# An Antibody Facing a Tryptophan-Centred Helix

The most distinctive residue of this site is a tryptophan, a broad aromatic surface on a helix that also offers glutamine, methionine and glutamate. It belongs to a bacterial polymerase beta nucleotidyltransferase domain-containing protein, here the target of an antibody Fv. Every statement about structure or binding below comes from computation; nothing has been measured.

Target sequence: MVIADPHLDEIVRLLKGYEPERIILFGSRARGDADEYSDYDLIVIKRTERPFLERLRDMVPYLVAFGRTADILVYTPEEFEQMGEVGLGWMVRQEGVVLYERPQDGSAQVV

Starting antibody, heavy chain (H:) and light chain (L:): VH: EVQLQESGPSLVKPSQTLSLTCSVTGDSITRRSWSWIRKFPGNKLEYMGYISDTGVTYYHPSLKSRISITRDTSKNQYYLQLNSVTTEDTATYYCARMGFDYWGQGTSVTVSS VL: DIVLTQSPATLSVTPGDSVSLSCRASQSVDDFLHWYQQKSHESPRLLIKYATRLISGIPSRFSGSGSGTDFTLSINSVETEDFGMYFCQQNEADPITFGGGTKLEIK

This is the structural model for those sequences.
């Protein structure tokens, strides 16, 4: 599914400064049933040793810079794998839209 | 479009291993998770487990000691092995993409001596 | 395990009737409840995901409602091709489970 939303381009541009492995849109905007007041729900996959709560705090500057209502959750690749195919894991895997993915060779892709 | 096809024996003897193949076309098995589901006589569906896009497996707890799901990405196939079968394993076996939006035709397996 | 109880077990109707099929969960599954149709000698077909979202290509006479523990599949003006088994399925928690099914049959 391709989503044309300039605000998504903006938040992806901002979040690339965090050097994530992947950024995934989910929720109503990924499903296509959002309105202008709907939150932006994002999953950021990031290799990090920081505790979950500190990762949420690390997102605050990006949320402030974005200026719109958004929820950003940060998981490691291993944590995301462990979610499996139930609850949030099912939802993101079935209807999530990958907005950014780091190239396989370990280089960040600026595109 | 995405198509799944089960293949394997229709008759297995008790205590043997049931082995089934799911051949997938129209999608890569490394892009999604892929499951096995069976329907017993009497129309009861049982989710058996899946293999993830990265090759990690998840199994229904009642089957965990007997089930194995594997894949061969070069053939775009994934497999079910169910050990030590009994007559209670008689069912129609389906392969399905997780999300359960695409299913194979199903293959009928009878466990009988 | 989350148990999904479907009722009635069998529903006999004449084409043109409108019907409702119930699925009740033993604990909340939020909206992680999906509906399937299975006709004789066919594979299951996904009708509705997330309790209310009709799958593309499924006739609009099908609709779903509910959240939490009580869910309903409705068929407005049943057609002859609608007869068969209907299953609900939850994926709020492992293990993924299916309901026992409702058989929709011609009266």

Numbering runs sequentially along each chain. Residues with a prefix belong to the antibody; those without belong to the target.

In the starting model, Trp90 is met from both sides, by H:Met98 and H:Phe100 of CDR-H3 and by L:Tyr50, L:Asn91 and L:Ile96 of the light chain. Next to it, the loop from Gly84 to Gly87 brings Glu85 to H:Ser33 and H:Tyr50, and Val86 and Gly87 to the light chain. Arg31 lies near CDR-L2, and Glu81 near CDR-H2. The starting design is the first baseline.

## Trial 1: H:S33G, H:D53Y and H:Y58W

H:Ser33, in CDR-H1, hydrogen-bonds to Glu85 and rests against it. In CDR-H2, H:Asp53 sits close to Glu81, an unfavorable pairing of two acids, while H:Tyr58 has no lasting contact with the target. The triple replacement is strongly disfavored by the calculation, and the baseline stands. The model does not place the variant reliably, so its new contacts cannot be read. Glycine has no side chain with which to keep serine's hydrogen bond, which may contribute, but the three effects cannot be separated.

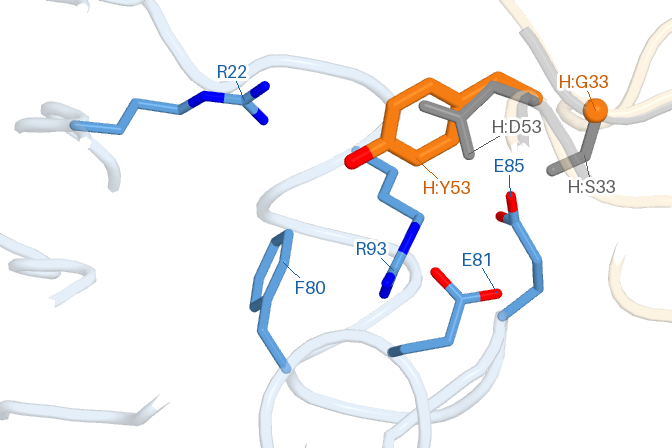
H:S33G and H:D53Y laid onto the earlier pose near Glu81, Glu85 and Arg93, with old side chains gray, new ones orange and target residues blue. The close-ups each come from a single predicted structure, whose polar contacts are dashed; only those that persist from model to model count as bonds in the text.

## Trial 2: H:R32T

H:Arg32, in CDR-H1, hydrogen-bonds to Gln94 on the target's helix. Threonine is smaller and uncharged, but still polar. The variant is less likely to bind, by the model, and the baseline is kept. Its pose is too uncertain to show what threonine touches. The shorter side chain may not reach Gln94 in this setting.

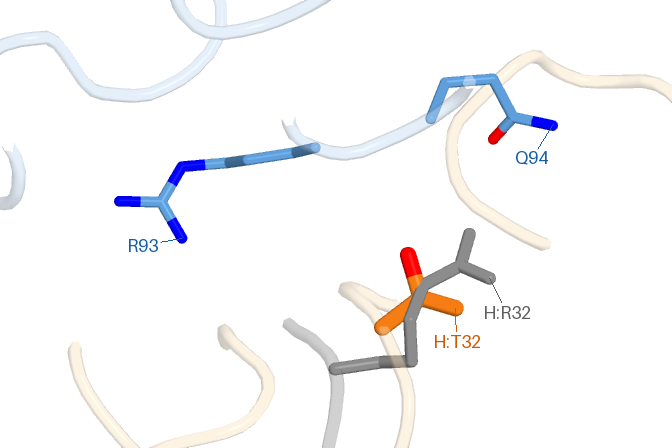
H:R32T beside Arg93 and Gln94.

## Trial 3: H:M98F, L:F32S and L:N91D

All three residues sit at the centre of the interface. H:Met98 (CDR-H3) lies against Glu85 and Trp90; L:Phe32 (CDR-L1) covers Gly87 and Met91; L:Asn91 (CDR-L3) touches Trp90 and pairs with Gly87, backbone to backbone. Predicted binding is greatly reduced, and nothing is carried forward. No dependable pose exists for the new side chains. Serine gives up the aromatic surface of L:Phe32, one plausible loss among three changes that cannot be told apart.

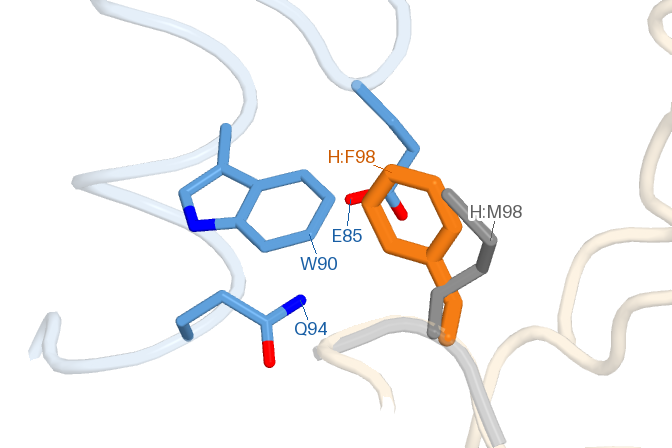
H:M98F laid onto the earlier pose near Glu85, Trp90 and Gln94.

## Trial 4: H:M98Y, H:G99L and L:F32W

H:Met98 again touches Glu85 and Trp90, and L:Phe32 touches Gly87 and Met91. H:Gly99, beside the methionine in CDR-H3, only grazes Trp90 and Gln94. Together the replacements score far below the baseline, which is unchanged. Once more the predicted placement is unreliable. All three new side chains are larger than the old, so crowding is a reasonable suspicion, though the trial cannot say where.

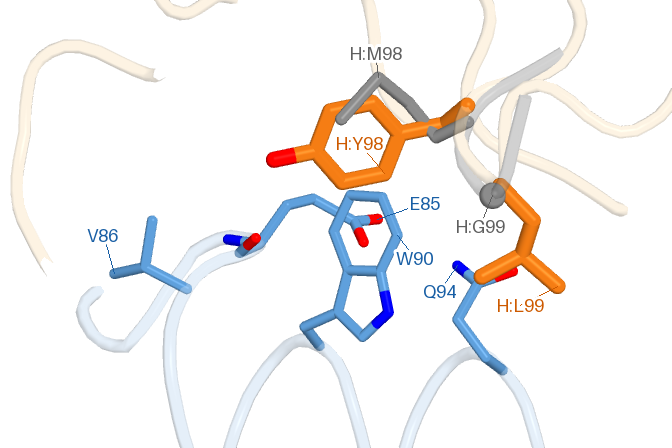
H:M98Y and H:G99L laid onto the earlier pose near Glu85, Trp90 and Gln94.

## Trial 5: L:R53L

L:Arg53, in CDR-L2, rests against Arg31 even though both carry positive charge. Leucine removes the charge and keeps a greasy side chain. The replacement is expected to hurt, and the baseline holds. The variant's contacts are not resolved with confidence. Relief from the like charges would suggest the opposite result, so the contacts do not explain this one.

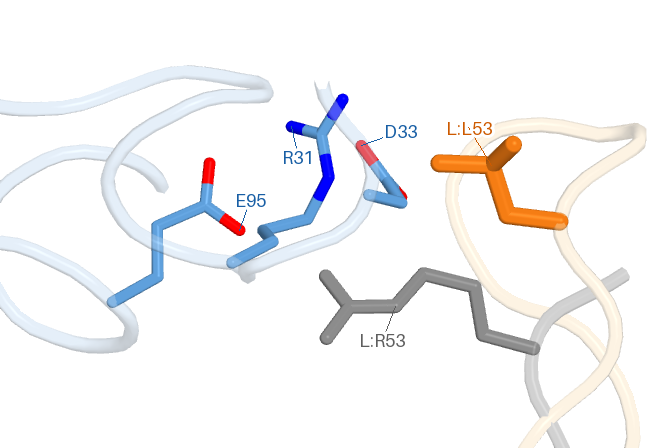
L:R53L near Arg31, Asp33 and Glu95.

## Trial 6: L:E92L and L:D94Y

Both positions are in CDR-L3. L:Glu92 makes only slight contact with Val86 and Gly87, while L:Asp94 lies against Val86. Predicted binding is essentially unchanged, so the baseline stays as it was. L:Leu92 now pairs with Gly87 through the backbone. L:Tyr94 keeps the contact with Val86, and its side chain hydrogen-bonds to the backbone of Glu85. Meanwhile L:Ile96 moves from Trp90 to Val86, and H:Phe100 loses Trp90. The gains near Val86 may be offset by these losses at the tryptophan.

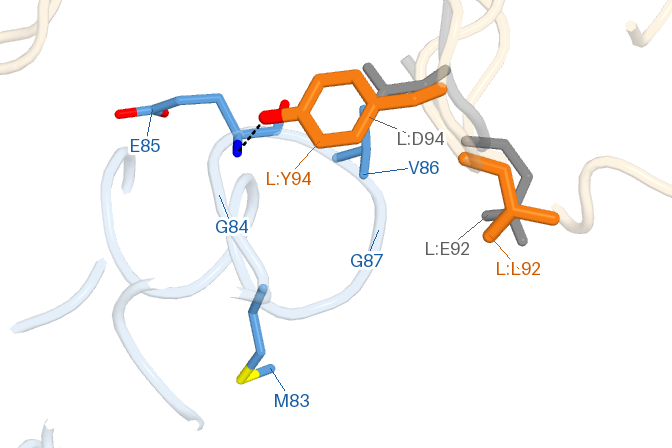
L:E92L and L:D94Y near Glu85, Val86 and Gly87.

## Trial 7: L:E92L

This trial takes one of the previous replacements alone. L:Glu92 starts from the same slight contact with Val86 and Gly87. The variant scores level with the baseline, which remains in place. L:Leu92 gains the backbone pairing with Gly87, and L:Ile96 adds contact with Val86. Because that pairing runs through the backbone, the leucine side chain itself may contribute little here.

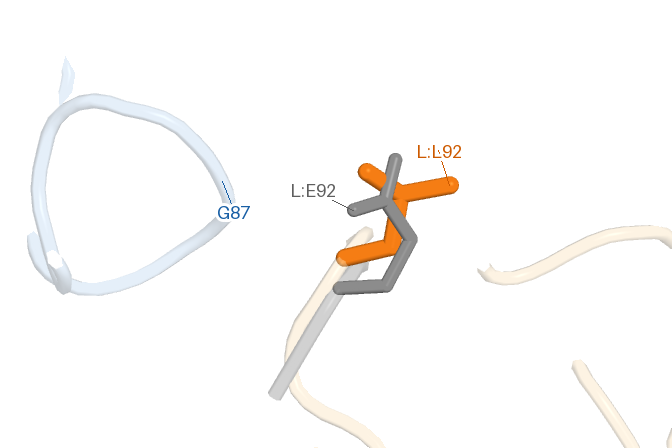
L:E92L beside Gly87.

## Trial 8: H:R32T, L:A93Q and L:D94Y

H:Arg32 hydrogen-bonds to Gln94, L:Ala93 brushes Val86, and L:Asp94 lies against Val86. The combination is favored by the calculation, and all three replacements are carried into a new baseline. H:Thr32 now only grazes Trp90, and L:Gln93 touches no more than the alanine did. L:Tyr94 holds Val86 and hydrogen-bonds to the backbone of Glu85. Elsewhere, H:Asp53 is no longer close to Glu81, H:Thr54 loses its hydrogen bond to Glu81, and H:Phe100 leaves Trp90. Tyrosine's size and hydroxyl group may help, but H:R32T alone scored worse on the starting design, and no trial isolates the other two.

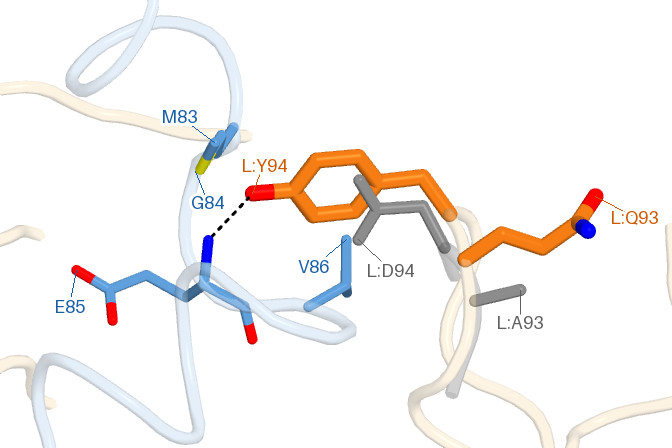
L:A93Q and L:D94Y near Glu85 and Val86.

## Trial 9: L:R53L and L:E92L

In the new baseline, L:Arg53 touches Arg31 despite the like charge and also forms a salt bridge with Glu95. L:Glu92 already pairs with Gly87 through the backbone. The double replacement is much more likely to bind, by the model, and both changes are carried forward. L:Leu53 still covers Arg31, and L:Leu92 keeps its backbone pairing. H:Thr32 now hydrogen-bonds to Gln94, the backbone of H:Met98 bonds to Trp90, and L:Phe32 reaches Trp90. Easing the repulsion at Arg31 may help, but the pair shares the credit: on the starting design, L:R53L alone scored worse and L:E92L alone made no difference.

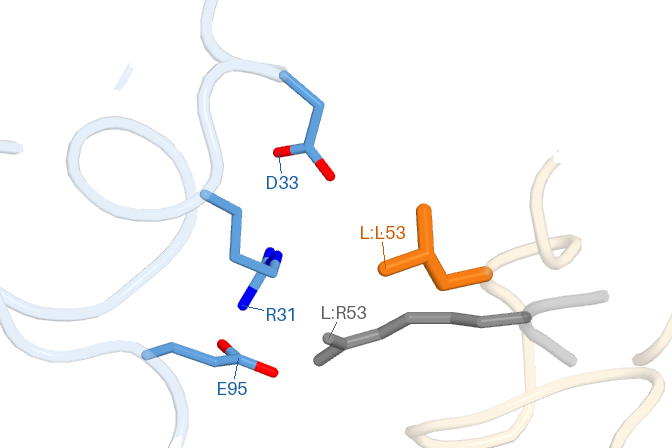
L:R53L near Arg31, Asp33 and Glu95.

## Trial 10: H:G99K

H:Gly99, in CDR-H3, makes a backbone hydrogen bond to Gln94. Lysine adds a long, positively charged side chain. Predicted binding is improved, and H:Lys99 joins the baseline. The glycine's backbone bond is gone, but the lysine lies against Gln94. L:Tyr50 also reaches Arg31, while L:Phe32 loses Trp90 and L:Lys49 comes close to Arg31, a pairing of like charges. The likely benefit is the added side-chain surface over Gln94, which outweighs those costs in the model.

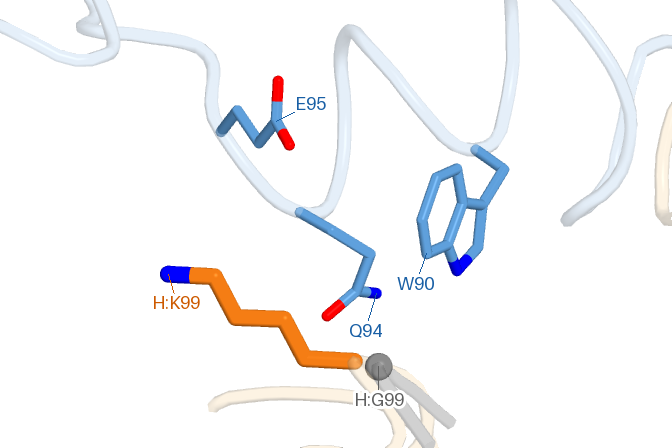
H:G99K near Trp90, Gln94 and Glu95.

## Trial 11: H:F100L and L:Y50F

H:Phe100, in CDR-H3, lies against Trp90. L:Tyr50, in CDR-L2, touches Arg31, Trp90, Met91 and Glu95, and hydrogen-bonds to Glu95. The pair is disfavored by the calculation, and the baseline is retained. H:Leu100 has no stable contact with the target. L:Phe50 still covers Trp90, Met91 and Glu95, but loses Arg31 and the hydrogen bond. A lost aromatic ring on one chain and a lost hydroxyl on the other are both plausible causes, and they cannot be separated.

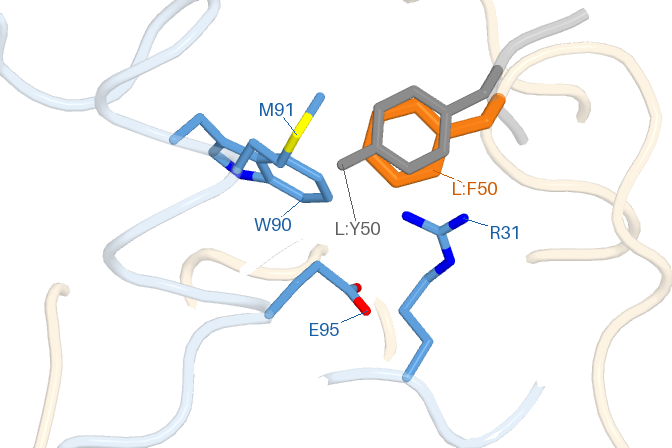
L:Y50F near Arg31, Trp90, Met91 and Glu95.

## Trial 12: H:T32I and H:F100W

H:Thr32 hydrogen-bonds to Gln94, and H:Phe100 meets Trp90. Predicted binding is reduced, so neither replacement is kept. Neither H:Ile32 nor H:Trp100 holds a lasting contact. H:Met98 also withdraws from Gln94, and L:Lys49 loses its salt bridge with Glu95, although L:Tyr50 gains a hydrogen bond to Gln94. Isoleucine has no polar group in its side chain to replace threonine's hydrogen bond, which may explain part of the result.

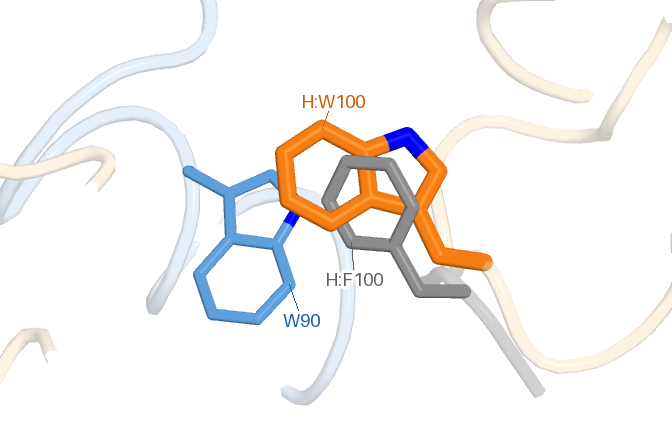
H:F100W beside Trp90.

## Trial 13: H:S33D and H:Y50F

H:Ser33 hydrogen-bonds to Glu85 and touches it; H:Tyr50, in CDR-H2, lies against the same glutamate. The double replacement scores far below the baseline, which does not change. H:Phe50 keeps its contact with Glu85, but H:Asp33 now places a second negative charge beside it, and H:Thr32 loses its bond to Gln94. Repulsion between the two acids is the likeliest reason, though the phenylalanine may share the blame.

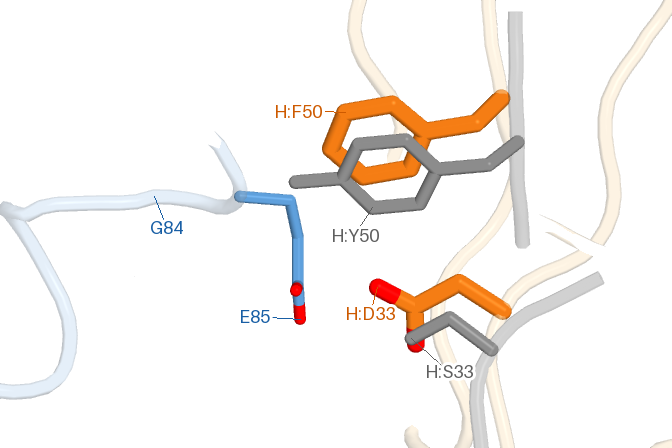
H:S33D and H:Y50F near Gly84 and Glu85.

## Trial 14: L:N91T

L:Asn91, in CDR-L3, touches Trp90 and pairs with Gly87 through the backbone. Threonine is similar in size but branched. The single replacement is expected to hurt badly, and asparagine stays. Yet L:Thr91 keeps both contacts. The losses lie elsewhere: L:Lys49 gives up its salt bridge with Glu95, and L:Tyr50 moves off Arg31. Why this position should cause them is not evident from the contacts.

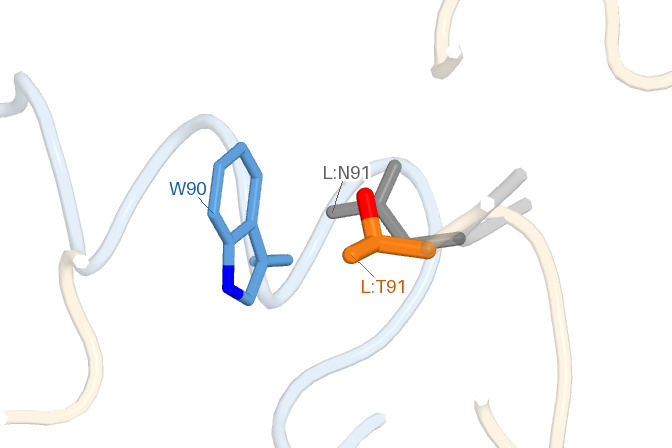
L:N91T beside Trp90.

## Trial 15: H:S33R and H:Y50H

H:Ser33 bonds to Glu85, with H:Tyr50 resting against the same residue. Together the two replacements are much less likely to bind, by the model, and the baseline is untouched. H:Arg33 does form a salt bridge with Glu85, but it also comes close to the positive charge of Arg93. H:His50 still touches Glu85. Around Trp90, the backbone bond from H:Met98 and the contact from L:His34 disappear, while L:Tyr50 gains a hydrogen bond. The bulk of arginine and its repulsion from Arg93 may outweigh the new salt bridge.

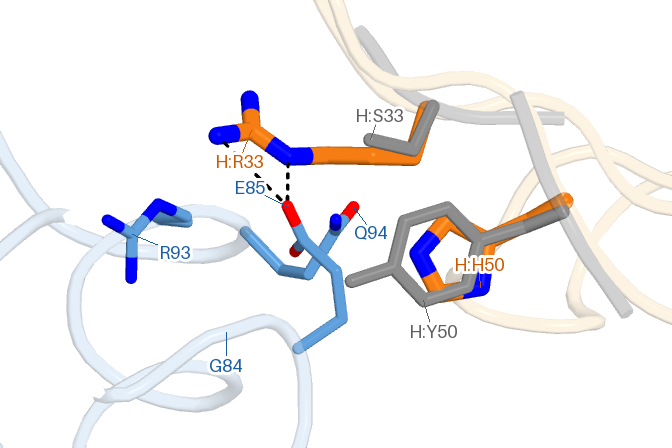
H:S33R and H:Y50H near Glu85, Arg93 and Gln94.

## Trial 16: H:Y50N, H:M98I and L:F32A

H:Tyr50 lies against Glu85. H:Met98 touches Glu85, Trp90 and Gln94, and its backbone bonds to Trp90. L:Phe32 covers Gly87 and Met91. The calculation strongly disfavors the triple replacement, and none of it is adopted. H:Asn50 only skims Glu85, H:Ile98 keeps its side-chain contacts but loses the backbone bond, and L:Ala32 touches nothing steadily. Two aromatic side chains give way to smaller ones, a likely loss of buried surface, but the shares are unknown.

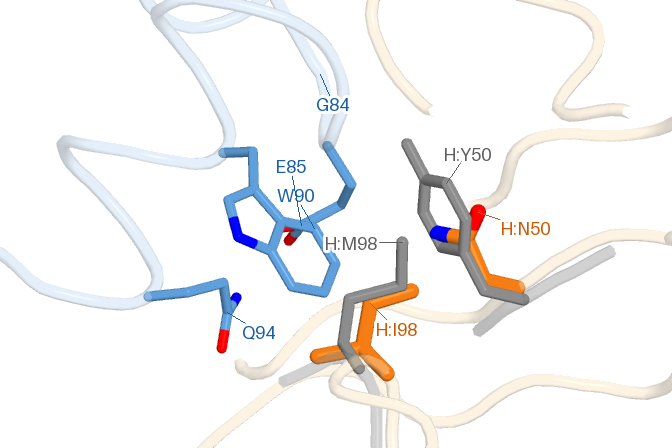
H:Y50N and H:M98I near Glu85, Trp90 and Gln94.

## Trial 17: H:K99G and L:Y94Q

H:Lys99 lies along Gln94. L:Tyr94 touches Val86, and its side chain hydrogen-bonds to the backbone of Glu85. Predicted binding falls sharply, and the baseline keeps both residues. H:Gly99 merely grazes Trp90 and Gln94; L:Gln94 holds Val86 but not the hydrogen bond. H:Thr32 and the backbone of H:Met98 also lose their bonds, to Gln94 and Trp90. Losing lysine's length and tyrosine's ring together probably loosens both edges of the site.

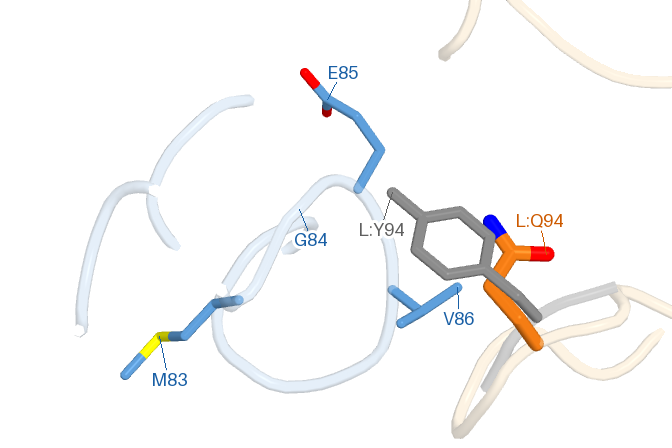
L:Y94Q near Met83, Glu85 and Val86.

## Trial 18: H:M98L

H:Met98 touches Glu85, Trp90 and Gln94, and its backbone hydrogen-bonds to Trp90. Leucine is also hydrophobic, but shorter and branched. Even so, the variant scores far below the baseline, and methionine remains. H:Leu98 keeps Glu85 and Trp90 but loses Gln94 and the backbone bond, while H:Ser33 no longer rests against Glu85. Methionine's longer, unbranched side chain probably suits this spot better.

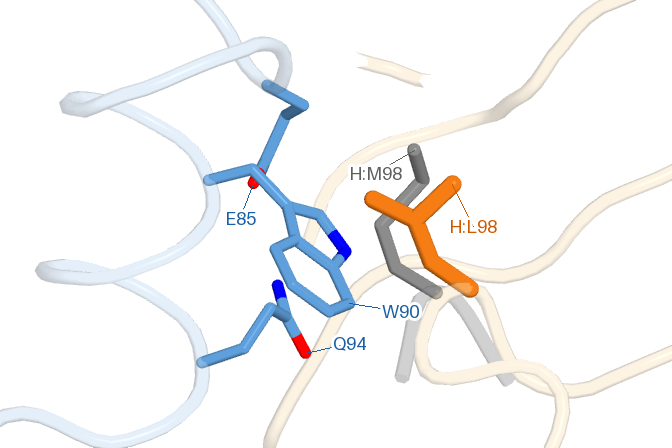
H:M98L near Glu85, Trp90 and Gln94.

## The Best Design

The best design is the one reached in trial 10. It carries H:R32T, H:G99K, L:R53L, L:E92L, L:A93Q and L:D94Y, and its predicted binding is far better than that of the starting antibody.

Final antibody, heavy and light chains: VH: EVQLQESGPSLVKPSQTLSLTCSVTGDSITRTSWSWIRKFPGNKLEYMGYISDTGVTYYHPSLKSRISITRDTSKNQYYLQLNSVTTEDTATYYCARMKFDYWGQGTSVTVSS VL: DIVLTQSPATLSVTPGDSVSLSCRASQSVDDFLHWYQQKSHESPRLLIKYATLLISGIPSRFSGSGSGTDFTLSINSVETEDFGMYFCQQNLQYPITFGGGTKLEIK

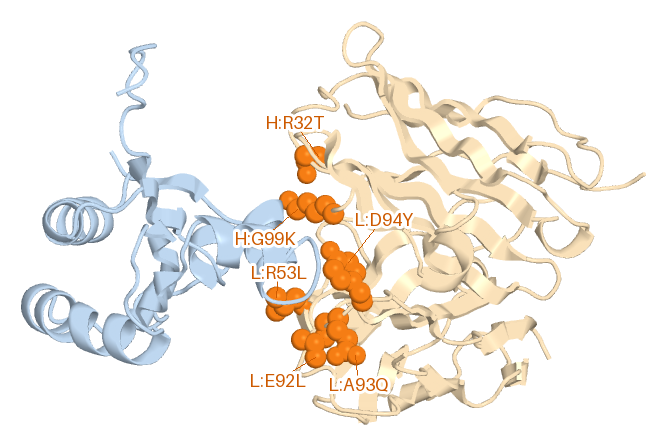
The whole final complex, with the target pale blue, the antibody pale orange and the side chains that differ from the start shown as orange spheres.

## What This Target Wants from a Binder

The predictions favor a binder that surrounds Trp90 with well-fitted side chains. At H:98 they favor methionine: leucine alone costs a great deal, and phenylalanine, tyrosine and isoleucine all appear in combinations that fail badly. At L:91 they favor asparagine, since threonine alone is strongly disfavored. Aromatic residues at H:100, L:32 and L:50 also seem worth keeping, though they were only changed alongside other residues.

Beside Glu85, the predictions favor a small polar serine at H:33 and a tyrosine at H:50. Glycine, aspartate and arginine at H:33 all occur in variants that score much worse, so an added acid, or a bulky base near Arg93, is best avoided. Over Gln94, a long side chain at H:99 is favored: lysine improves on glycine by itself.

At the edges, the evidence is more conditional. Tyrosine at L:94 suits Val86 and the backbone of Glu85, but its benefit was never isolated. Threonine at H:32 and leucine at L:53 each score worse alone on the starting design, yet belong to combinations that improve it. The predictions therefore favor testing such edge positions together, and again whenever the surrounding design changes.